# Mutating a nanobody against a Eubacteriales transcriptional regulator

The target was a transcriptional regulator (effector binding domain protein) from Eubacteriales, possibly just one domain of it.

Target sequence: MDYEIVTLPEKKAAGITARTNNHAPDMGSVIGGLWERFYARGIYASIPADRRGWVLGIYSNYESDENGDYDMTAACEVTDTAGIPEHLSLCTIPAGRYAKFVVKGDVQQALVQFWTELWSLDLKRAFRADFEEYHGIEGRDAEIHVYIGLKE

Starting nanobody, numbered sequentially along the chain: QVQLQESGGGLVQAGGSLRLSCATSTHIRDLFSIAWFRQAPGKEREFVAVLNNLFDFTDYANSVKNRFTISRDNAKNTVYLQMNSLKPEDTAVYYCAATNDPYDEEDRDDYDNWGQGTQVTVSS

A model of the two together, with the target as the first chain:
């Protein structure tokens, strides 16, 4: 699995959050429900258009490593937090070093395969924040950039 | 510049069923969201159902929930709207629409590609 090490500035995002873990029987329905609410229940649309950046799936507030509880946030990157509805979660992705992966394919299958392979990869992960950046559909495949936070 | 062509409309008695088809000029998986809207005479075009290909979910307007089902056939590049238990209130021109940049999938203004529509008339 190929990746590039990049240094990113701090990012801010707004969205909706749920807490889960990779062993929970309802993890799929929890995460899927976030995306349904985000796109079909007016969450994304409630973010002012002049603030919107990329749509992100954010993994944060890790209890420990990939085996513990974490927050999942379905979100939009925002340039400014002013005017964001109070009921939305605000999320900060720390500045730092990230391993950037480009994932293409059927979103569900490609992401499951990506995360499974990542867990066997020897990366010095920080477990602070990791995120998926959704670039839409190119040809027949979704394109997703996945950023994995690295220790300094 | 995807082309969309609806078919399957017609006259049906209340309580009956119809299946609408929307043929697309590109592969279905090349479209982020595909939706059905409808417009009754003198009313605004309103949301009916959506299929989101990126996150693989469907959603429905409350007025059609549990009676209508959106589905796709990737081999035929076709999206379907199965309409059951039809009521006179369902009488409208039904439109297929698609977008690759949605932010509110129930908002007609998010859709930049539209079919010409197919008439559904439900008699009492």
């Amino acid at each position: 699995m190929d990746y590039e090490i990049v240094t990113l500035p701090e990012k801010k995002a707004a969205g909706i959050t749920a807490r889960t873990n990779n062993h929970a029987p309802d993890m799929g329905s929890v995460i899927g429900g976030l995306w349904e609410r985000f796109y079909a229940r007016g969450i994304y649309a409630s973010i002012p258009a002049d603030r919107r950046g990329w749509v992100l799936g954010i993994y944060s507030n890790y209890e420990s490593d990939e085996n513990g509880d974490y927050d999942m946030t379905a979100a939009c990157e925002v340039t400014d937090t002013a005017g964001i509805p109070e009921h939305l979660s605000l999320c900060t992705i720390p500045a730092g070093r990230y391993a950037k992966f480009v994932v293409k394919g059927d979103v569900q299958q490609a992401l499951v395969q990506f995360w499974t392979e990542l867990w066997s990869l020897d990366l010095k992960r920080a477990f602070r924040a990791d995120f998926e950046e959704y670039h839409g559909i190119e040809g027949r495949d979704a394109e997703i950039h996945v950023y994995i936070g690295l220790k300094e | 510049q995807v082309q969309l062509q609806e078919s399957g409309g017609g006259l049906v008695q209340a309580g009956g069923s119809l299946r609408l088809s929307c043929a697309t000029s590109t592969h279905i998986r090349d479209l982020f969201s595909i939706a059905w809207f409808r417009q009754a005479p003198g009313k605004e075009r309103e949301f009916v159902a959506v299929l989101n290909n990126l996150f693989d979910f469907t959603d429905y307007a409350n007025s059609v929930k549990n009676r209508f089902t959106i589905s796709r056939d990737n081999a035929k590049n076709t999206v379907y709207l199965q309409m059951n238990s039809l009521k006179p209130e369902d009488t409208a021109v039904y439109y297929c629409a698609a977008t690759n940049d949605p932010y509110d999938e129930e908002d007609r203004d998010d859709y930049d590609n539209w079919g010409q529509g197919t008439q559904v008339t439900v008699s009492s």

All structures and binding effects below came from computation, and none was measured.

## Round 1: Y103L

Y103L was predicted to outperform the starting nanobody and became the template, meaning the best design so far. In the binder's CDR3, tyrosine had rested against target Y44, A45 and R52, and leucine kept those partners. The contacts did not explain the gain, though they suggested that neither the ring nor its hydroxyl was needed.

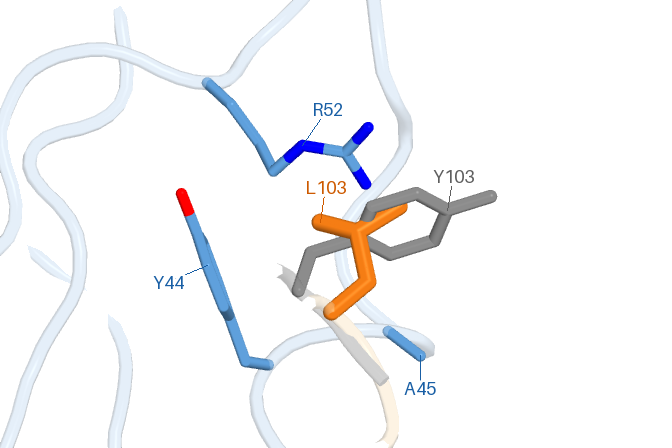
Y103L beside target Y44, A45 and R52, with the old side chain gray, the new one orange and target residues blue. Each close-up shows one of several predicted models, with close polar atoms joined by dashes; only those that persist from model to model count as bonds in the text.

## Round 2: D30S

The binder carrying D30S fell far below the template in predicted binding and was dropped. The CDR1 aspartate had hydrogen-bonded to the backbone of target R140. Losing that bond may have mattered, but the serine variant could not be docked reliably, so the cause stayed uncertain.

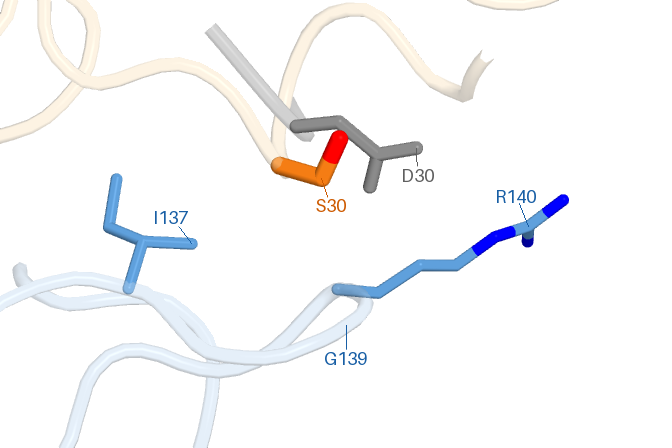
D30S with target I137, G139 and R140.

## Round 3: L54V

L54V improved predicted binding and joined the template. Like leucine, the CDR2 valine sat against target V107 and I137. Elsewhere, binder N53 gained a backbone hydrogen bond to target Q108, binder R29 settled against target R140, and binder D30 traded its hydrogen bond to R140 for a salt bridge. The shorter side chain perhaps let the surrounding loops seat better.

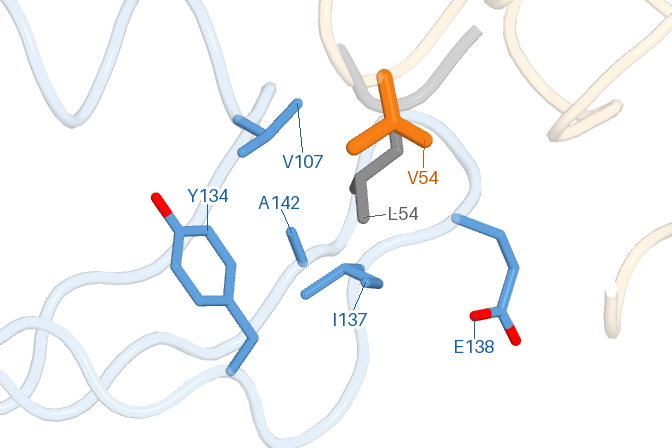
L54V with target V107, Y134 and I137.

## Round 4: E105T

As a variant of the template, E105T was a weaker predicted binder and was not kept. The CDR3 glutamate had lain against target Y39, with a hydrogen bond joining their backbones. Threonine kept the packing but lost the bond, and the pose shifted. Binder N100 gained a backbone bond to target I137, while binder H27 and R29 left target R140 and the D30 salt bridge broke.

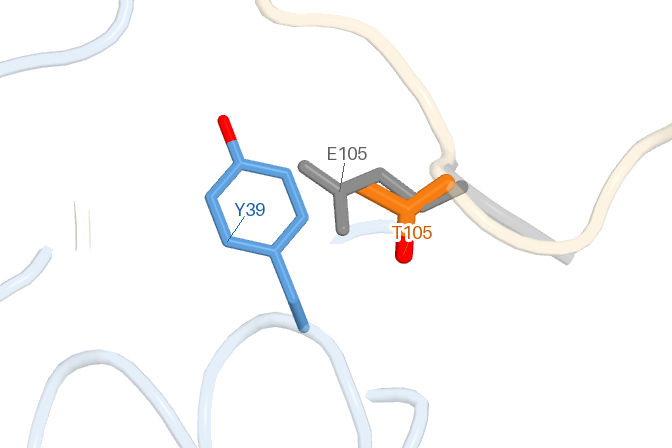
E105T near target Y39, with the old binder overlaid on the new pose.

## Round 5: E105V

Against the template, E105V was predicted to bind far more weakly and was discarded. Valine also touched target Y39 without making the backbone hydrogen bond, and binder F32 lost target I137. Threonine and valine both branch at the beta carbon, which may have disfavored the loop shape that bond required.

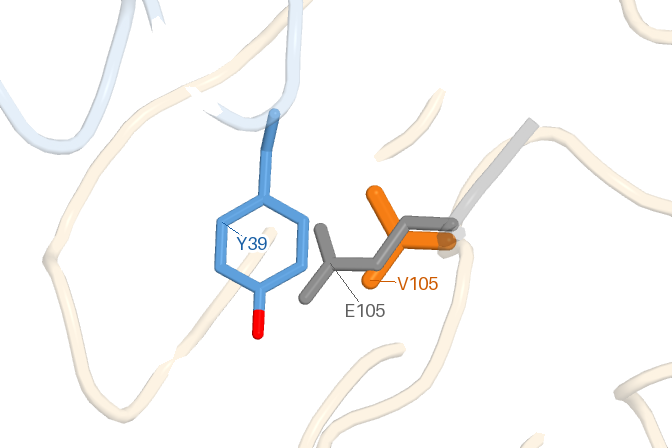
E105V near target Y39, with the old binder overlaid on the new pose.

## Round 6: R29S

The binder with R29S roughly matched the template in predicted binding, so arginine stayed. In CDR1, it had formed a salt bridge with target D106, bonded backbone to backbone with G139 and leaned on R140. Serine only grazed that region. These exposed interactions were probably worth little, since water competes well for surface polar groups.

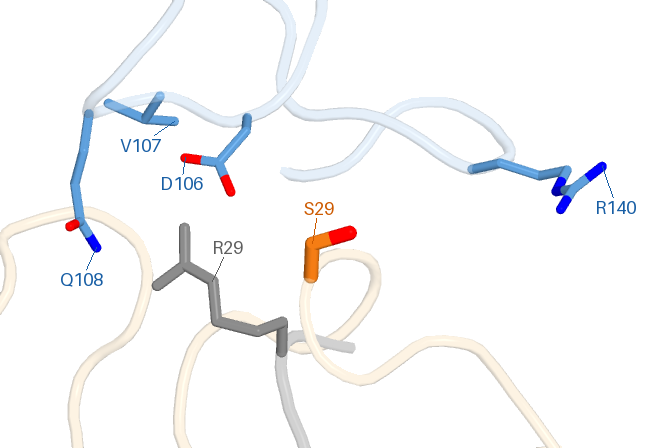
R29S with target D106, V107, Q108 and R140.

## Round 7: L103R

L103R sharply weakened predicted binding and was rejected. Leucine had fitted against target Y44, A45 and R52. Arginine held on to Y44 alone and brought its positive charge close to R52, so repulsion and poorer packing were both likely costs.

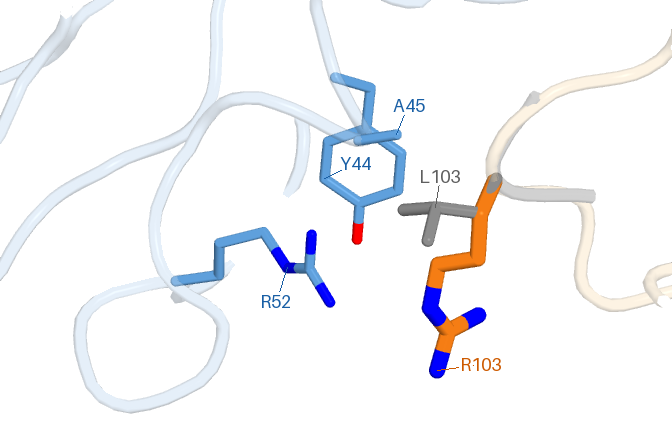
L103R with target Y44, A45 and R52.

## Round 8: L103W

As a variant of the template, L103W was a much weaker predicted binder, and leucine stayed. Tryptophan reached target Y44 and A45 but not R52, and the binder's salt bridge to R140 and hydrogen bond to Q108 disappeared. Since the site had accepted tyrosine, the likely problem was the bulk of the double ring.

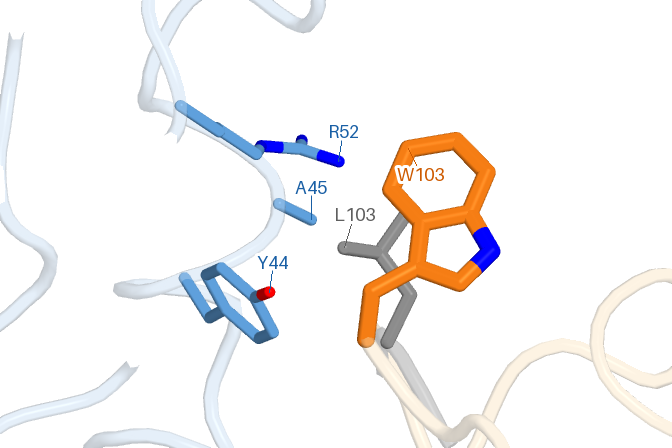
L103W with target Y44, A45 and R52.

## Round 9: F32L

Set against the template, F32L did far worse in predicted binding and was dropped. The CDR1 phenylalanine had spanned target Y39 and I137, whereas leucine touched only I137. Binder D56 also lost target Q108. The flat ring's reach appeared necessary for engaging both sides.

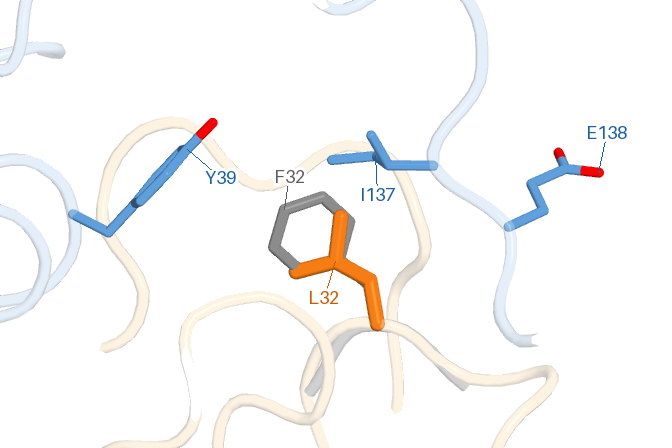
F32L with target Y39, I137 and E138.

## Round 10: D30S

The binder carrying D30S outperformed the template in predicted binding this time, and the mutation was kept. Aspartate's salt bridge with target R140 gave way to faint serine contacts with I137, G139 and R140. Other contacts with target R140, Q108 and A40 also went, so the interface offered no clear explanation. The template differed from that of round 2 only by L54V, suggesting that the effect depended on background, although the earlier pose had been uncertain.

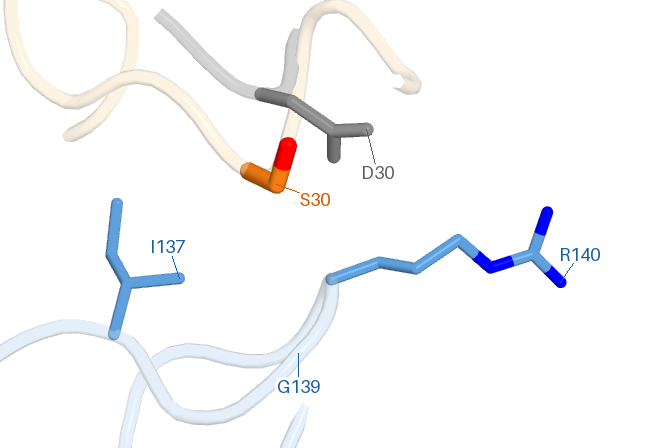
D30S in the V54 background, with target I137, G139 and R140.

## Round 11: D101L

D101L weakened predicted binding and was not kept. The CDR3 aspartate had no consistent target partner, and leucine merely brushed target H135 and G136. Binder N100 gained contacts with target I137, but binder V54 moved from I137 to Y134, and binder F32 lost target Y39. The cost seemed to come from disturbing existing packing.

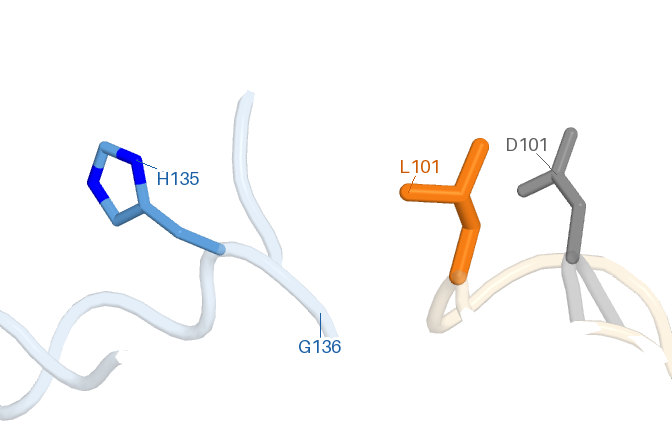
D101L with target H135 and G136.

## Round 12: S30G

As a variant of the template, S30G was a far weaker predicted binder and was discarded. Serine had only skimmed target I137, G139 and R140, and the glycine variant gave no dependable pose. Glycine may have made CDR1 too flexible, but that remained a guess.

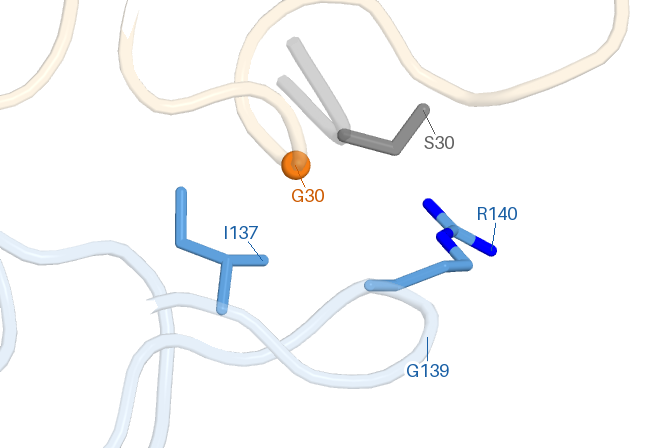
S30G with target I137, G139 and R140.

## Round 13: R29L

R29L stood about level with the template in predicted binding and was not adopted. By now the binder's arginine made only glancing contact with target D106, I137 and R140, and leucine did the same. Together with round 6, this suggested that position 29 contributed little.

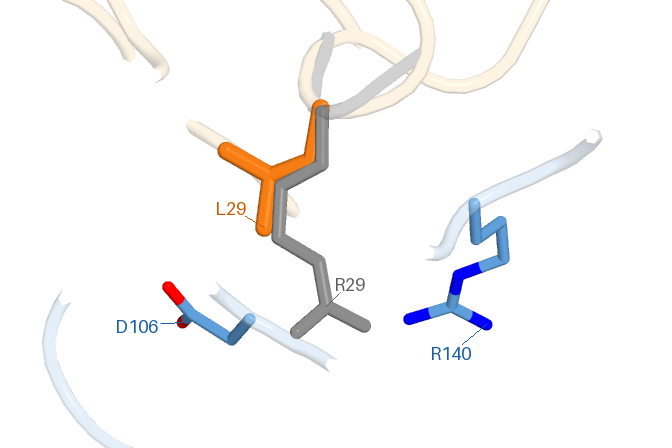
R29L with target D106 and R140.

## Round 14: L31F

The binder with L31F underperformed the template in predicted binding and was dropped. At this CDR1 position, both side chains just reached target I137. The larger ring added no useful contact, and binder F57 in CDR2 lost its packing against target Y39, which possibly explained the decline.

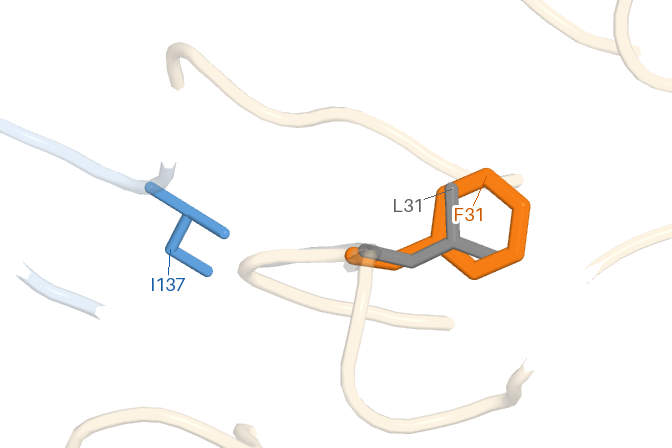
L31F with target I137.

## Round 15: F32Y

F32Y greatly weakened predicted binding and was rejected. Tyrosine stayed against target Y39 and added a hydrogen bond to it, but gave up phenylalanine's contact with I137. Binder F57 also lost target Y39, and binder L103 lost target R52. As with leucine in round 9, failing to bridge Y39 and I137 looked costly, and the new bond did not compensate.

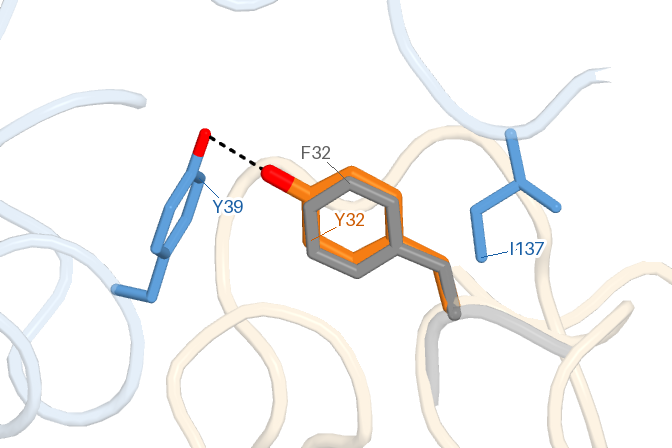
F32Y with target Y39 and I137.

## Round 16: E106Y

As a variant of the template, E106Y was a much weaker predicted binder and was not kept. The CDR3 glutamate had sat at the fringe of target A40 and R41, while tyrosine pressed against Y39 and A40. New contacts formed elsewhere too, but binder F32 and V54 both lost target I137, and binder D56 lost target Q108. The ring apparently gained its place at the expense of more valuable packing.

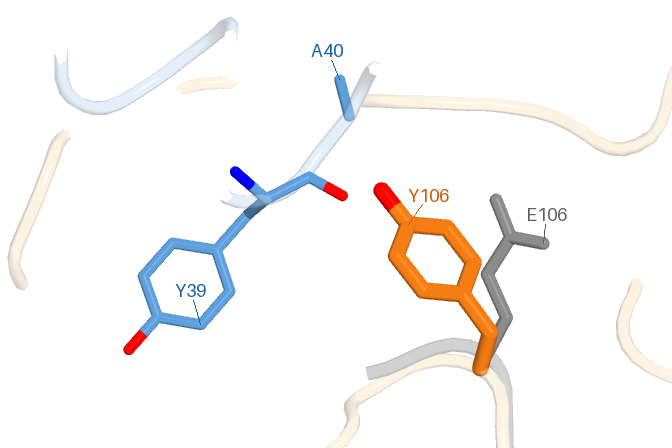
E106Y with target Y39 and A40, the old binder overlaid on the new pose.

## The best design and what the predictions favored

The best design was the round 10 template, carrying D30S, L54V and Y103L. It was predicted to bind far better than the starting nanobody, and its interface was modelled with confidence.

Final sequence: QVQLQESGGGLVQAGGSLRLSCATSTHIRSLFSIAWFRQAPGKEREFVAVLNNVFDFTDYANSVKNRFTISRDNAKNTVYLQMNSLKPEDTAVYYCAATNDPLDEEDRDDYDNWGQGTQVTVSS

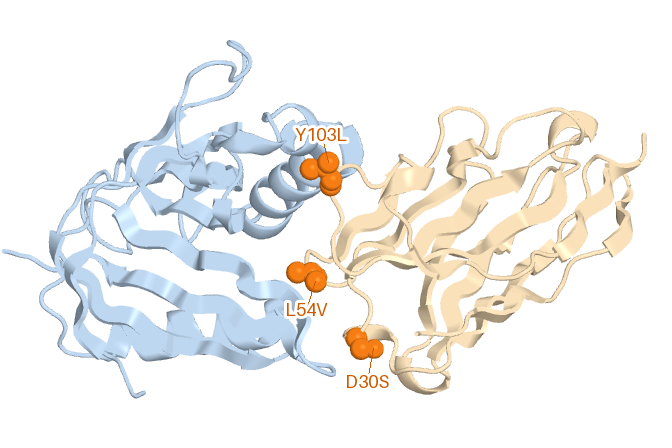
The final complex, with the target pale blue, the binder pale orange and side chains that differ from the start as orange spheres.

The predictions favored an interface built around target Y39, which was surrounded by binder F32, F55, F57, P102 and E105. Position 32 did best as phenylalanine, bridging target Y39 and I137, and position 105 as glutamate, which preserved the backbone bond to Y39. Binder F55 and F57 also covered target W35, and binder D59 formed a salt bridge with target R41, but those positions were never varied.

On either side, modest aliphatic residues were preferred: valine at binder position 54 against target V107 and I137, and leucine at 103 against target Y44, A45 and R52. Position 30 favored serine once V54 was present, while position 29 tolerated charged, polar and nonpolar residues.

The predictions argued against arginine or tryptophan at 103, beta-branched residues at 105, glycine at 30, and larger hydrophobic residues at the marginal positions 31, 101 and 106. New contacts did not pay off when they displaced the existing packing on target Y39 and I137.